Student: Which surface of the ribosome maturation factor RimP does this nanobody cover? Here are the starting sequences.

Target: MTLKTQLQAQLSALSAFAGSAQTIEAVDGDLTLRCELEALDRTGCEFMRLSVSTPRLAGAATDRLQKIAAELSGRLTYLLEPISPVEVDHEQCVVQLRSSPPQKNDDGTTYYELLVRAGGELSLCRFSKQVGNVRQIVPAQVTREVLLRLAGDFEAAAK

Nanobody: QVQLVESGGGLVQAGGSLRLSCTASGYTYRLNIMAWYRQAPGKERELVAAINRNGSTHYADSVKGRFTISRDNTKNTVSLQMDSLKPEDTAVYYCNANDFPSGSIRGDEFWGQGTQVTVSS

Co-folded model of the target and the binder:
Amino acid sequence: MTLKTQLQAQLSALSAFAGSAQTIEAVDGDLTLRCELEALDRTGCEFMRLSVSTPRLAGAATDRLQKIAAELSGRLTYLLEPISPVEVDHEQCVVQLRSSPPQKNDDGTTYYELLVRAGGELSLCRFSKQVGNVRQIVPAQVTREVLLRLAGDFEAAAK
Amino acid sequence: QVQLVESGGGLVQAGGSLRLSCTASGYTYRLNIMAWYRQAPGKERELVAAINRNGSTHYADSVKGRFTISRDNTKNTVSLQMDSLKPEDTAVYYCNANDFPSGSIRGDEFWGQGTQVTVSS
């Protein structure tokens, strides 16, 4: 049973909520998905973090991580913000991707950040950054359908 | 803070067996994937085997079929059973785990001190 199918089943079993965080975990073979939800209703949700991890990526070379990043950059077309690689850290073996350009608002900018790590994890968070301040994680607001597509694309990229 | 402590290394003849153990202490429940790496003199550190909390495993091709990684979540231990040992398995073996807190690009890497495995001809 895929991560997407399991996530769909778990979302369907939850009552709507806001203001009280819940973490969903799904497992498909060696893949572990975790989603930190802040809110859920009939059609939409807010998440603080989505991750997929696998032992298969433990010790992965930077070349493999860059291929995963390129695949995700091409797949994640439905977030309304193009996401592309911005840095490769060869010492820590991390590929960092961000929204380009970031979304601007009255208080600063917001953007997605996707990390692909040789410790065996892919993660997606949304950030808010004001000039002169430390950035903060903010909820990513997406439809249930978009969250399910993310789970599918993360699973495909991690295999 | 996490500490990893390895044990079980030693000298063994080719064809023999050893079992390595790694005990994790401290704030360990966020740790999903734990791994064994090894480093021979003059070579780069390489992955040997990895295991997640659910018991799913991954092995380097050079050890597949000979080594078995296992995990006991109640004792916070990860073990590496090494069978059919060869001289080329001679290395320092390191236990590894990572924690990836939200908002950080750099994860927190945890490594043990290493345990020497020497396989004589």
């Amino acid at each position: 049973m895929t991560l997407k199918t399991q996530l769909q089943a778990q979302l369907s079993a939850l009552s709507a909520f806001a203001g009280s965080a819940q973490t969903i975990e799904a497992v498909d073979g060696d893949l572990t998905l975790r989603c930190e939800l802040e809110a859920l209703d009939r059609t939409g949700c807010e998440f603080m973090r989505l991750s997929v991890s696998t032992p298969r990526l433990a010790g992965a070379a930077t070349d493999r991580l860059q291929k995963i990043a390129a695949e995700l950059s091409g797949r994640l077309t439905y977030l309304l913000e193009p996401i592309s690689p911005v840095e490769v850290d060869h010492e820590q073996c991390v590929v960092q991707l961000r929204s380009s350009p970031p979304q601007k608002n009255d208080d600063g900018t917001t953007y997605y950040e996707l990390l692909v790590r040789a410790g065996g994890e892919l993660s997606l968070c949304r950030f808010s950054k004001q000039v002169g301040n430390v950035r903060q994680i903010v909820p990513a607001q997406v439809t249930r359908e978009v969250l399910l597509r993310l789970a599918g694309d993360f699973e495909a990229a991690a295999k | 803070q996490v500490q990893l402590v390895e044990s079980g290394g030693g000298l063994v003849q080719a064809g023999g067996s050893l079992r390595l153990s790694c005990t994790a202490s401290g704030y360990t429940y966020r740790l999903n994937i734990m791994a064994w790496y090894r480093q021979a003199p003059g070579k780069e550190r390489e992955l040997v085997a990895a295991i997640n909390r659910n018991g799913s495993t991954h092995y380097a091709d050079s050890v597949k079929g000979r080594f078995t990684i296992s995990r006991d979540n109640t004792k916070n231990t990860v073990s590496l059973q090494m069978d059919s040992l060869k001289p080329e398995d001679t290395a320092v073996y390191y236990c590894n785990a990572n924690d990836f807190p939200s908002g950080s690009i750099r994860g927190d890497e945890f490594w043990g001190q290493g345990t020497q495995v020497t396989v004589s001809s």

Tutor: It covers several strands, their adjoining loops and a short helical stretch at target P55 and R56. Numbering runs sequentially along each chain, without an antibody scheme. However plausible, all the structures and binding effects here are computed, not measured.

Student: What does N52L do in the nanobody's CDR2?

Tutor: It is predicted to impair binding. N52 rests against target P55. Leucine also reaches S53 and T54, but binder I33 loses T54, and binder S56 loses G29 and D30. The greasier side chain seems to unsettle its neighbors.

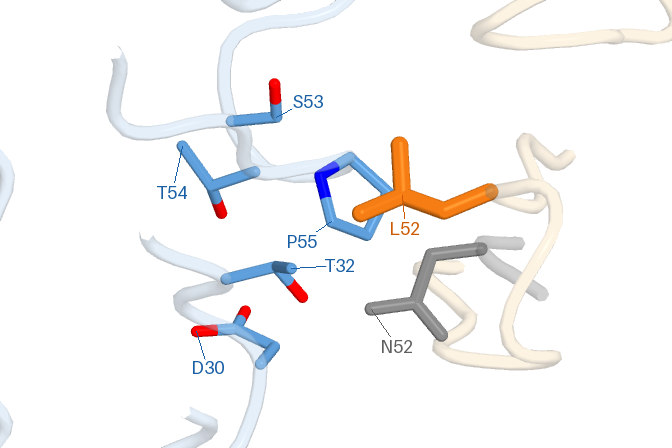
N52L near target S53, T54 and P55, with the old side chain gray, the new one orange and target residues blue. Here and below, any dashes link polar atoms that lie close in one sampled model; only those that persist from model to model count as bonds in the text.

Student: And N98D+F100I+S102V+S104D in CDR3?

Tutor: Predicted binding is greatly reduced, and no reliable pose emerges. Originally, F100 lies against target R117, G119 and E121, and the backbones of F100 and S104 hydrogen-bond to R49 and R117, respectively. No single swap can be blamed.

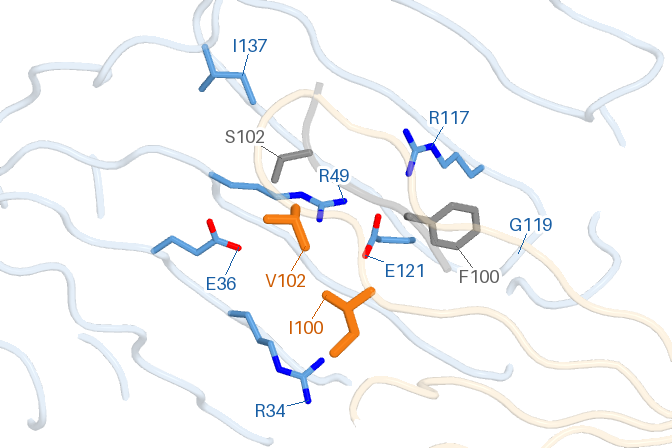
S102V and F100I overlaid on the earlier pose, near target R49, R117, E121 and I137.

Student: What about just F100M?

Tutor: The predicted effect is negative. Methionine touches target R34 instead of the ring's partners, and CDR3 loses backbone hydrogen bonds to R49, R117 and R135. A flexible chain may brace the loop less well than an aromatic ring.

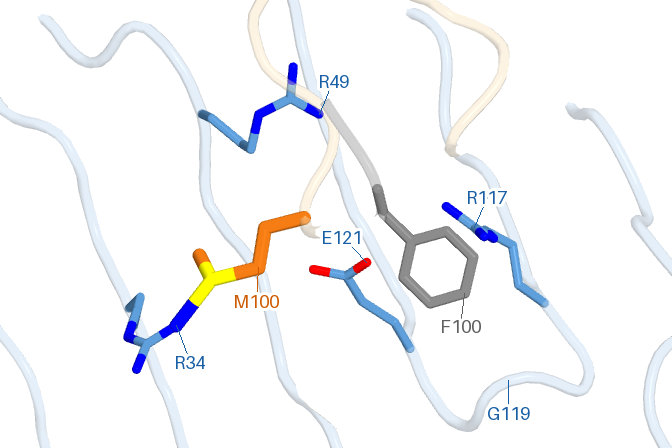
F100M among target R34, R49, R117, G119 and E121.

Student: How does I33Y+F100Y+S104E+I105D fare?

Tutor: It is expected to be a much weaker binder, with no dependable pose. It enlarges CDR1's I33, which fits against target S53, T54, P55 and G120, and puts charges where CDR3's backbone binds R117. Either could hurt, but they aren't separated.

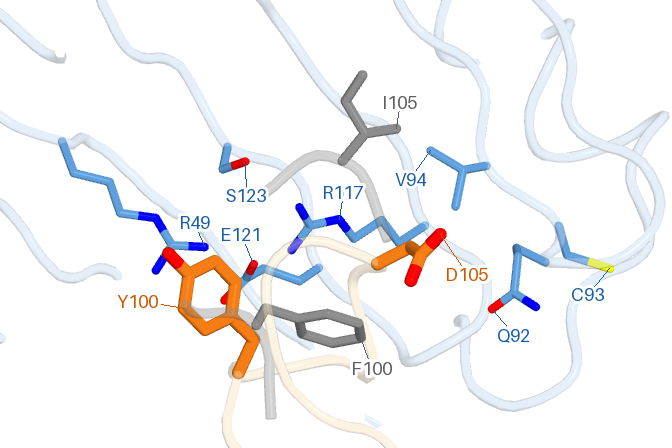
I105D and F100Y overlaid on the earlier pose, near target V94, R117 and E121.

Student: What happens with R106L?

Tutor: Predicted binding is essentially unchanged, so the starting design remains the current lead. Arginine touches target Q92, whereas leucine only grazes R117. Binder F100 loses its bond to R49 while N98 gains one to the G119 backbone, so the changes may cancel.

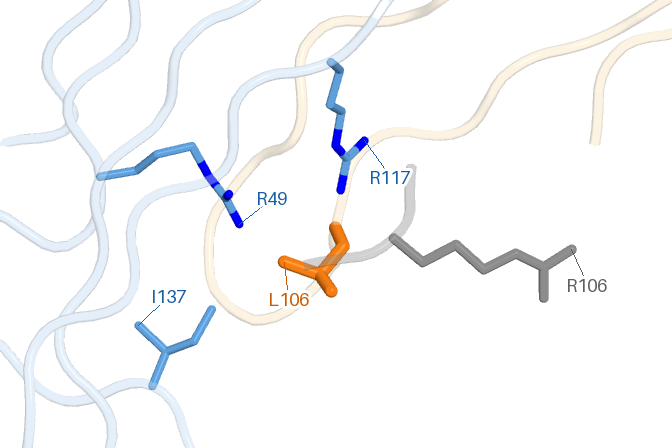
R106L near target R49, R117 and I137, with the old binder overlaid on the new pose.

Student: And S104P?

Tutor: Its predicted effect is about neutral, and it isn't kept. Proline lacks a backbone NH and merely brushes target R49, with serine's backbone bond to R117 gone. Binder N98 again picks up G119, suggesting CDR3 has comparable alternative placements.

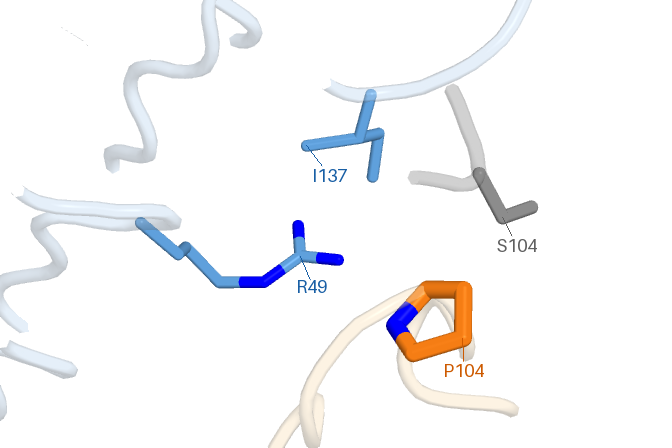
S104P near target R49 and I137, with the old binder overlaid on the new pose.

Student: Back in CDR2, what does N54H do?

Tutor: It is computed to be favorable and gives a new lead. Asparagine hardly reaches target V27 and T32, while histidine hydrogen-bonds to E25 and leans on V27. A polar ring plausibly suits an acid beside a hydrophobic side chain.

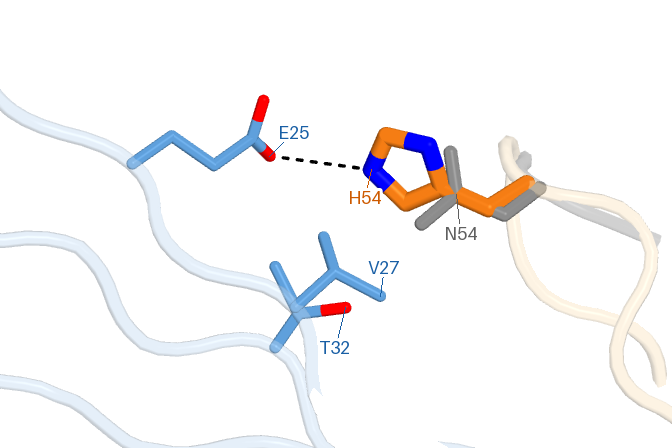
N54H beside target E25, V27 and T32.

Student: What about adding N32D in CDR1?

Tutor: It is predicted to improve binding and is carried forward too. Both side chains hydrogen-bond to target S53. A carboxylate may be the better acceptor, but the contacts alone don't explain the gain.

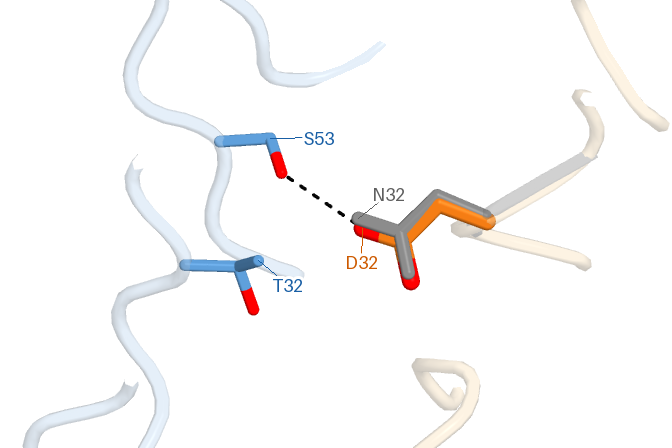
N32D beside target T32 and S53.

Student: How does N52F+H54Q+S102T+S104A compare with the current lead?

Tutor: It is computed to be highly unfavorable, without a trustworthy pose. It removes the histidine that engages target E25 and V27 and puts a bulky ring where N52 meets P55. Both are suspects, though the CDR3 swaps may contribute.

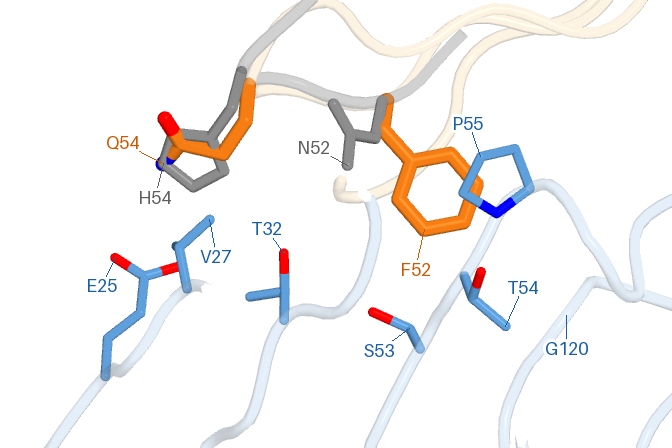
N52F and H54Q near target E25, V27 and P55.

Student: And F100W+P101G+R106P+E109M?

Tutor: This mutant is expected to be a stronger binder and becomes the current lead. The pose shifts. W100 lies against target T32 and R34, away from phenylalanine's partners, and M109 contacts G119, whereas glutamate only skimmed Q92. G101 and P106 just brush R49. CDR3 gives up backbone bonds to R117 and R135, while binder G103 bonds to E36 and R49, and N98 to G119. The loop seems to find a better seat, but the credit belongs to the swaps together.

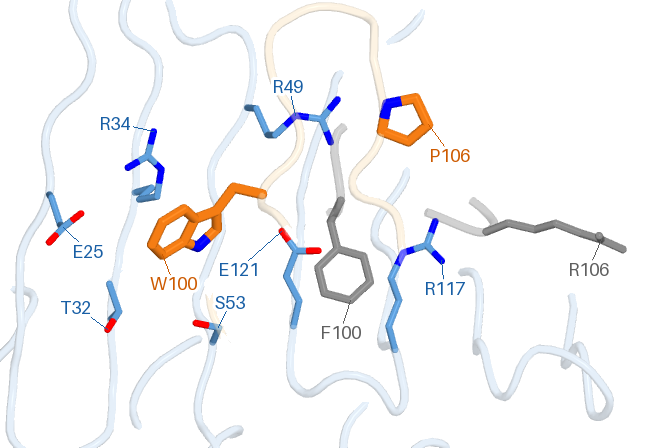
F100W and R106P near target T32, R34 and R49, with the old binder overlaid on the new pose.

Student: What comes of S56R+H58E+G101H+S102I?

Tutor: The predicted effect is strongly negative. Binder R56 touches target G29 as well as D30, and E58 keeps histidine's contacts with target P55 and R56, but neither forms a salt bridge. In CDR3, I102 meets E36, and H101's backbone bonds to R49 while G103's lets go. That exchange may matter, though the contacts hardly explain so large a drop.

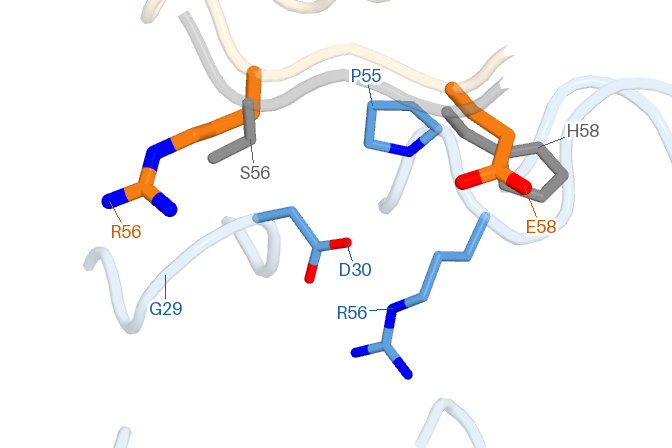
S56R and H58E near target G29, D30, P55 and R56.

Student: What does G101D do by itself?

Tutor: Predicted binding is reduced. Where glycine scarcely touches target R49, aspartate gains a backbone bond to it. However, its negative charge sits near target E36, and binder G103 loses its bond to that glutamate.

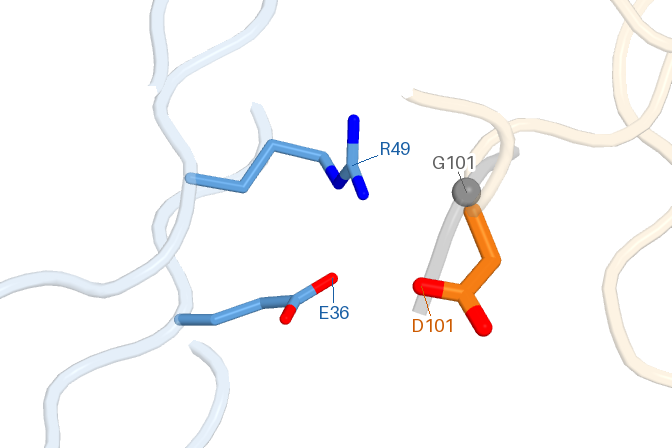
G101D beside target E36 and R49.

Student: And the uncharged G101N?

Tutor: That is also computed to be unfavorable, so charge can't be the whole explanation. N101's backbone bonds to target R49, but binder I105 loses its own bond there. Binder D32 gains a salt bridge to target R34, while binder R53 comes near that same positive charge. Both results suggest this loop arrangement prefers glycine's small size or flexibility.

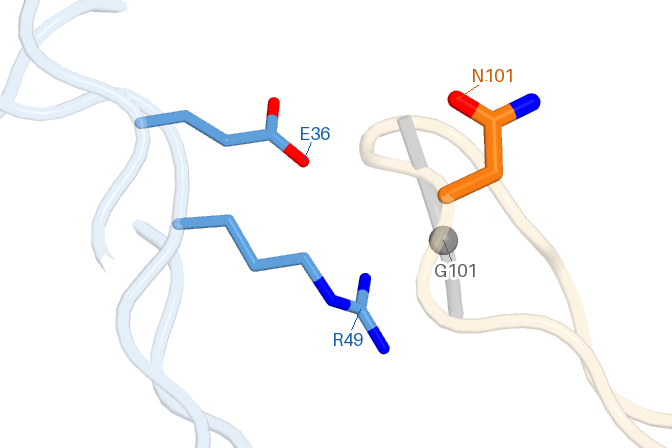
G101N beside target E36 and R49.

Student: How about D32V+N52L+S56A+H58N?

Tutor: It is predicted to impair binding severely. V32 touches target S53 without aspartate's hydrogen bond. L52 spreads onto D30 and T32, A56 stays against D30, and N58 adds a bond to the P55 backbone. Binder R53 gains a salt bridge to E25, but H54 loses its bond there, and N98 loses G119. The new contacts apparently can't replace the lost polar ones.

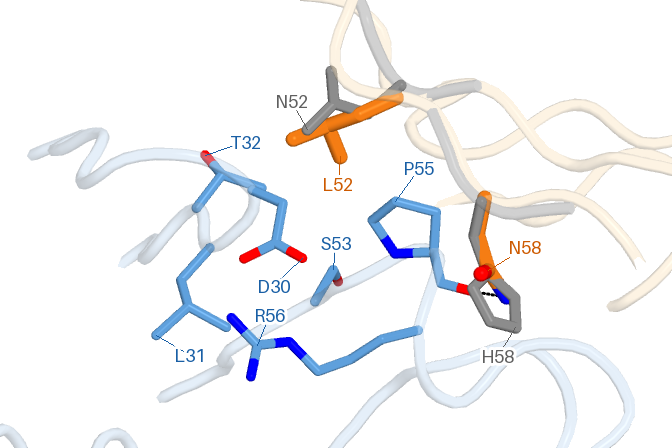
N52L and H58N near target D30, T32, P55 and R56.

Student: What is the outcome for A50Y+N52G+G103A+S104G?

Tutor: Predicted binding is sharply reduced, and the pose is uncertain. In the current lead, A50 and N52 both meet target P55, and G103's backbone binds E36 and R49. Tyrosine might crowd the proline, or alanine distort CDR3, but neither swap is isolated.

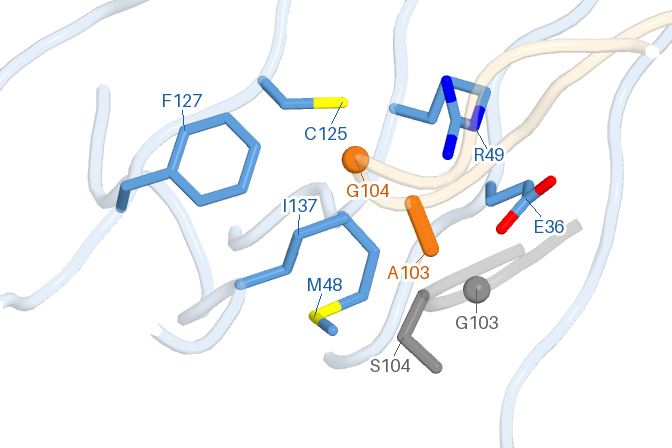
G103A and S104G overlaid on the earlier pose, near target E36, R49 and I137.

Student: And N52V?

Tutor: It is expected to be a far weaker binder. Valine still touches target P55, but binder N98 loses its bond to G119. Binder D32 pairs with target R34, with binder R53 again near that like charge. Since leucine also fares worse, asparagine's shape or polarity probably helps position the binder.

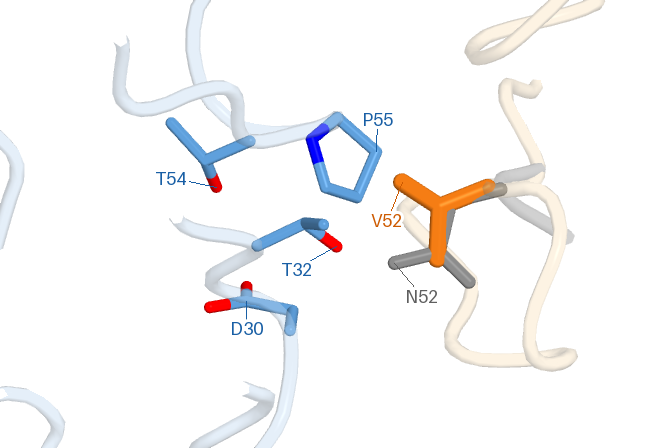
N52V near target D30, T32, T54 and P55.

Student: Which design is best overall?

Tutor: The one carrying N32D+N54H+F100W+P101G+R106P+E109M. Its predicted binding is greatly improved over the start, and its modelled interface is confident.

Final nanobody: QVQLVESGGGLVQAGGSLRLSCTASGYTYRLDIMAWYRQAPGKERELVAAINRHGSTHYADSVKGRFTISRDNTKNTVSLQMDSLKPEDTAVYYCNANDWGSGSIPGDMFWGQGTQVTVSS

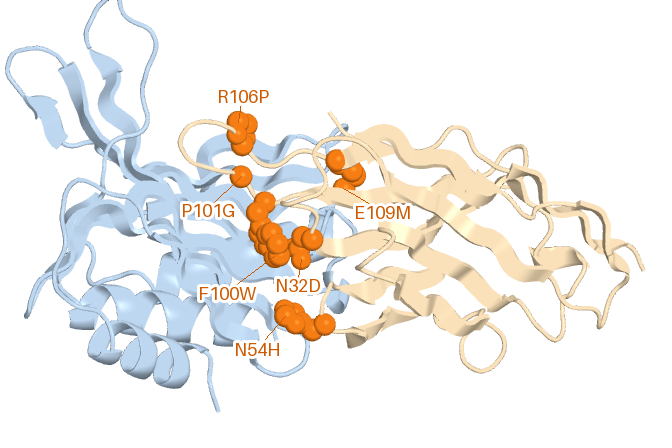
The final complex, with the target pale blue, the binder pale orange and side chains that differ from the start as orange spheres.

Student: So what does this target want from a binder?

Tutor: The predictions favor surrounding target P55 with binder I33, A50, N52 and H58, while framework Y37 and L47 meet target G59 and A58. They favor aspartate at binder 32 for target S53, and histidine at 54 for E25 and V27.

In CDR3, they favor, as a set, tryptophan at 100 against target T32 and R34, glycine at 101, proline at 106 and methionine at 109 against G119. That arrangement lets binder N98 bond to G119, G103's backbone to E36 and R49, and I105's backbone to R49.

They argue against hydrophobic replacements for N52, methionine in place of the ring at 100, and aspartate or asparagine at 101, especially where a new contact costs an existing hydrogen bond.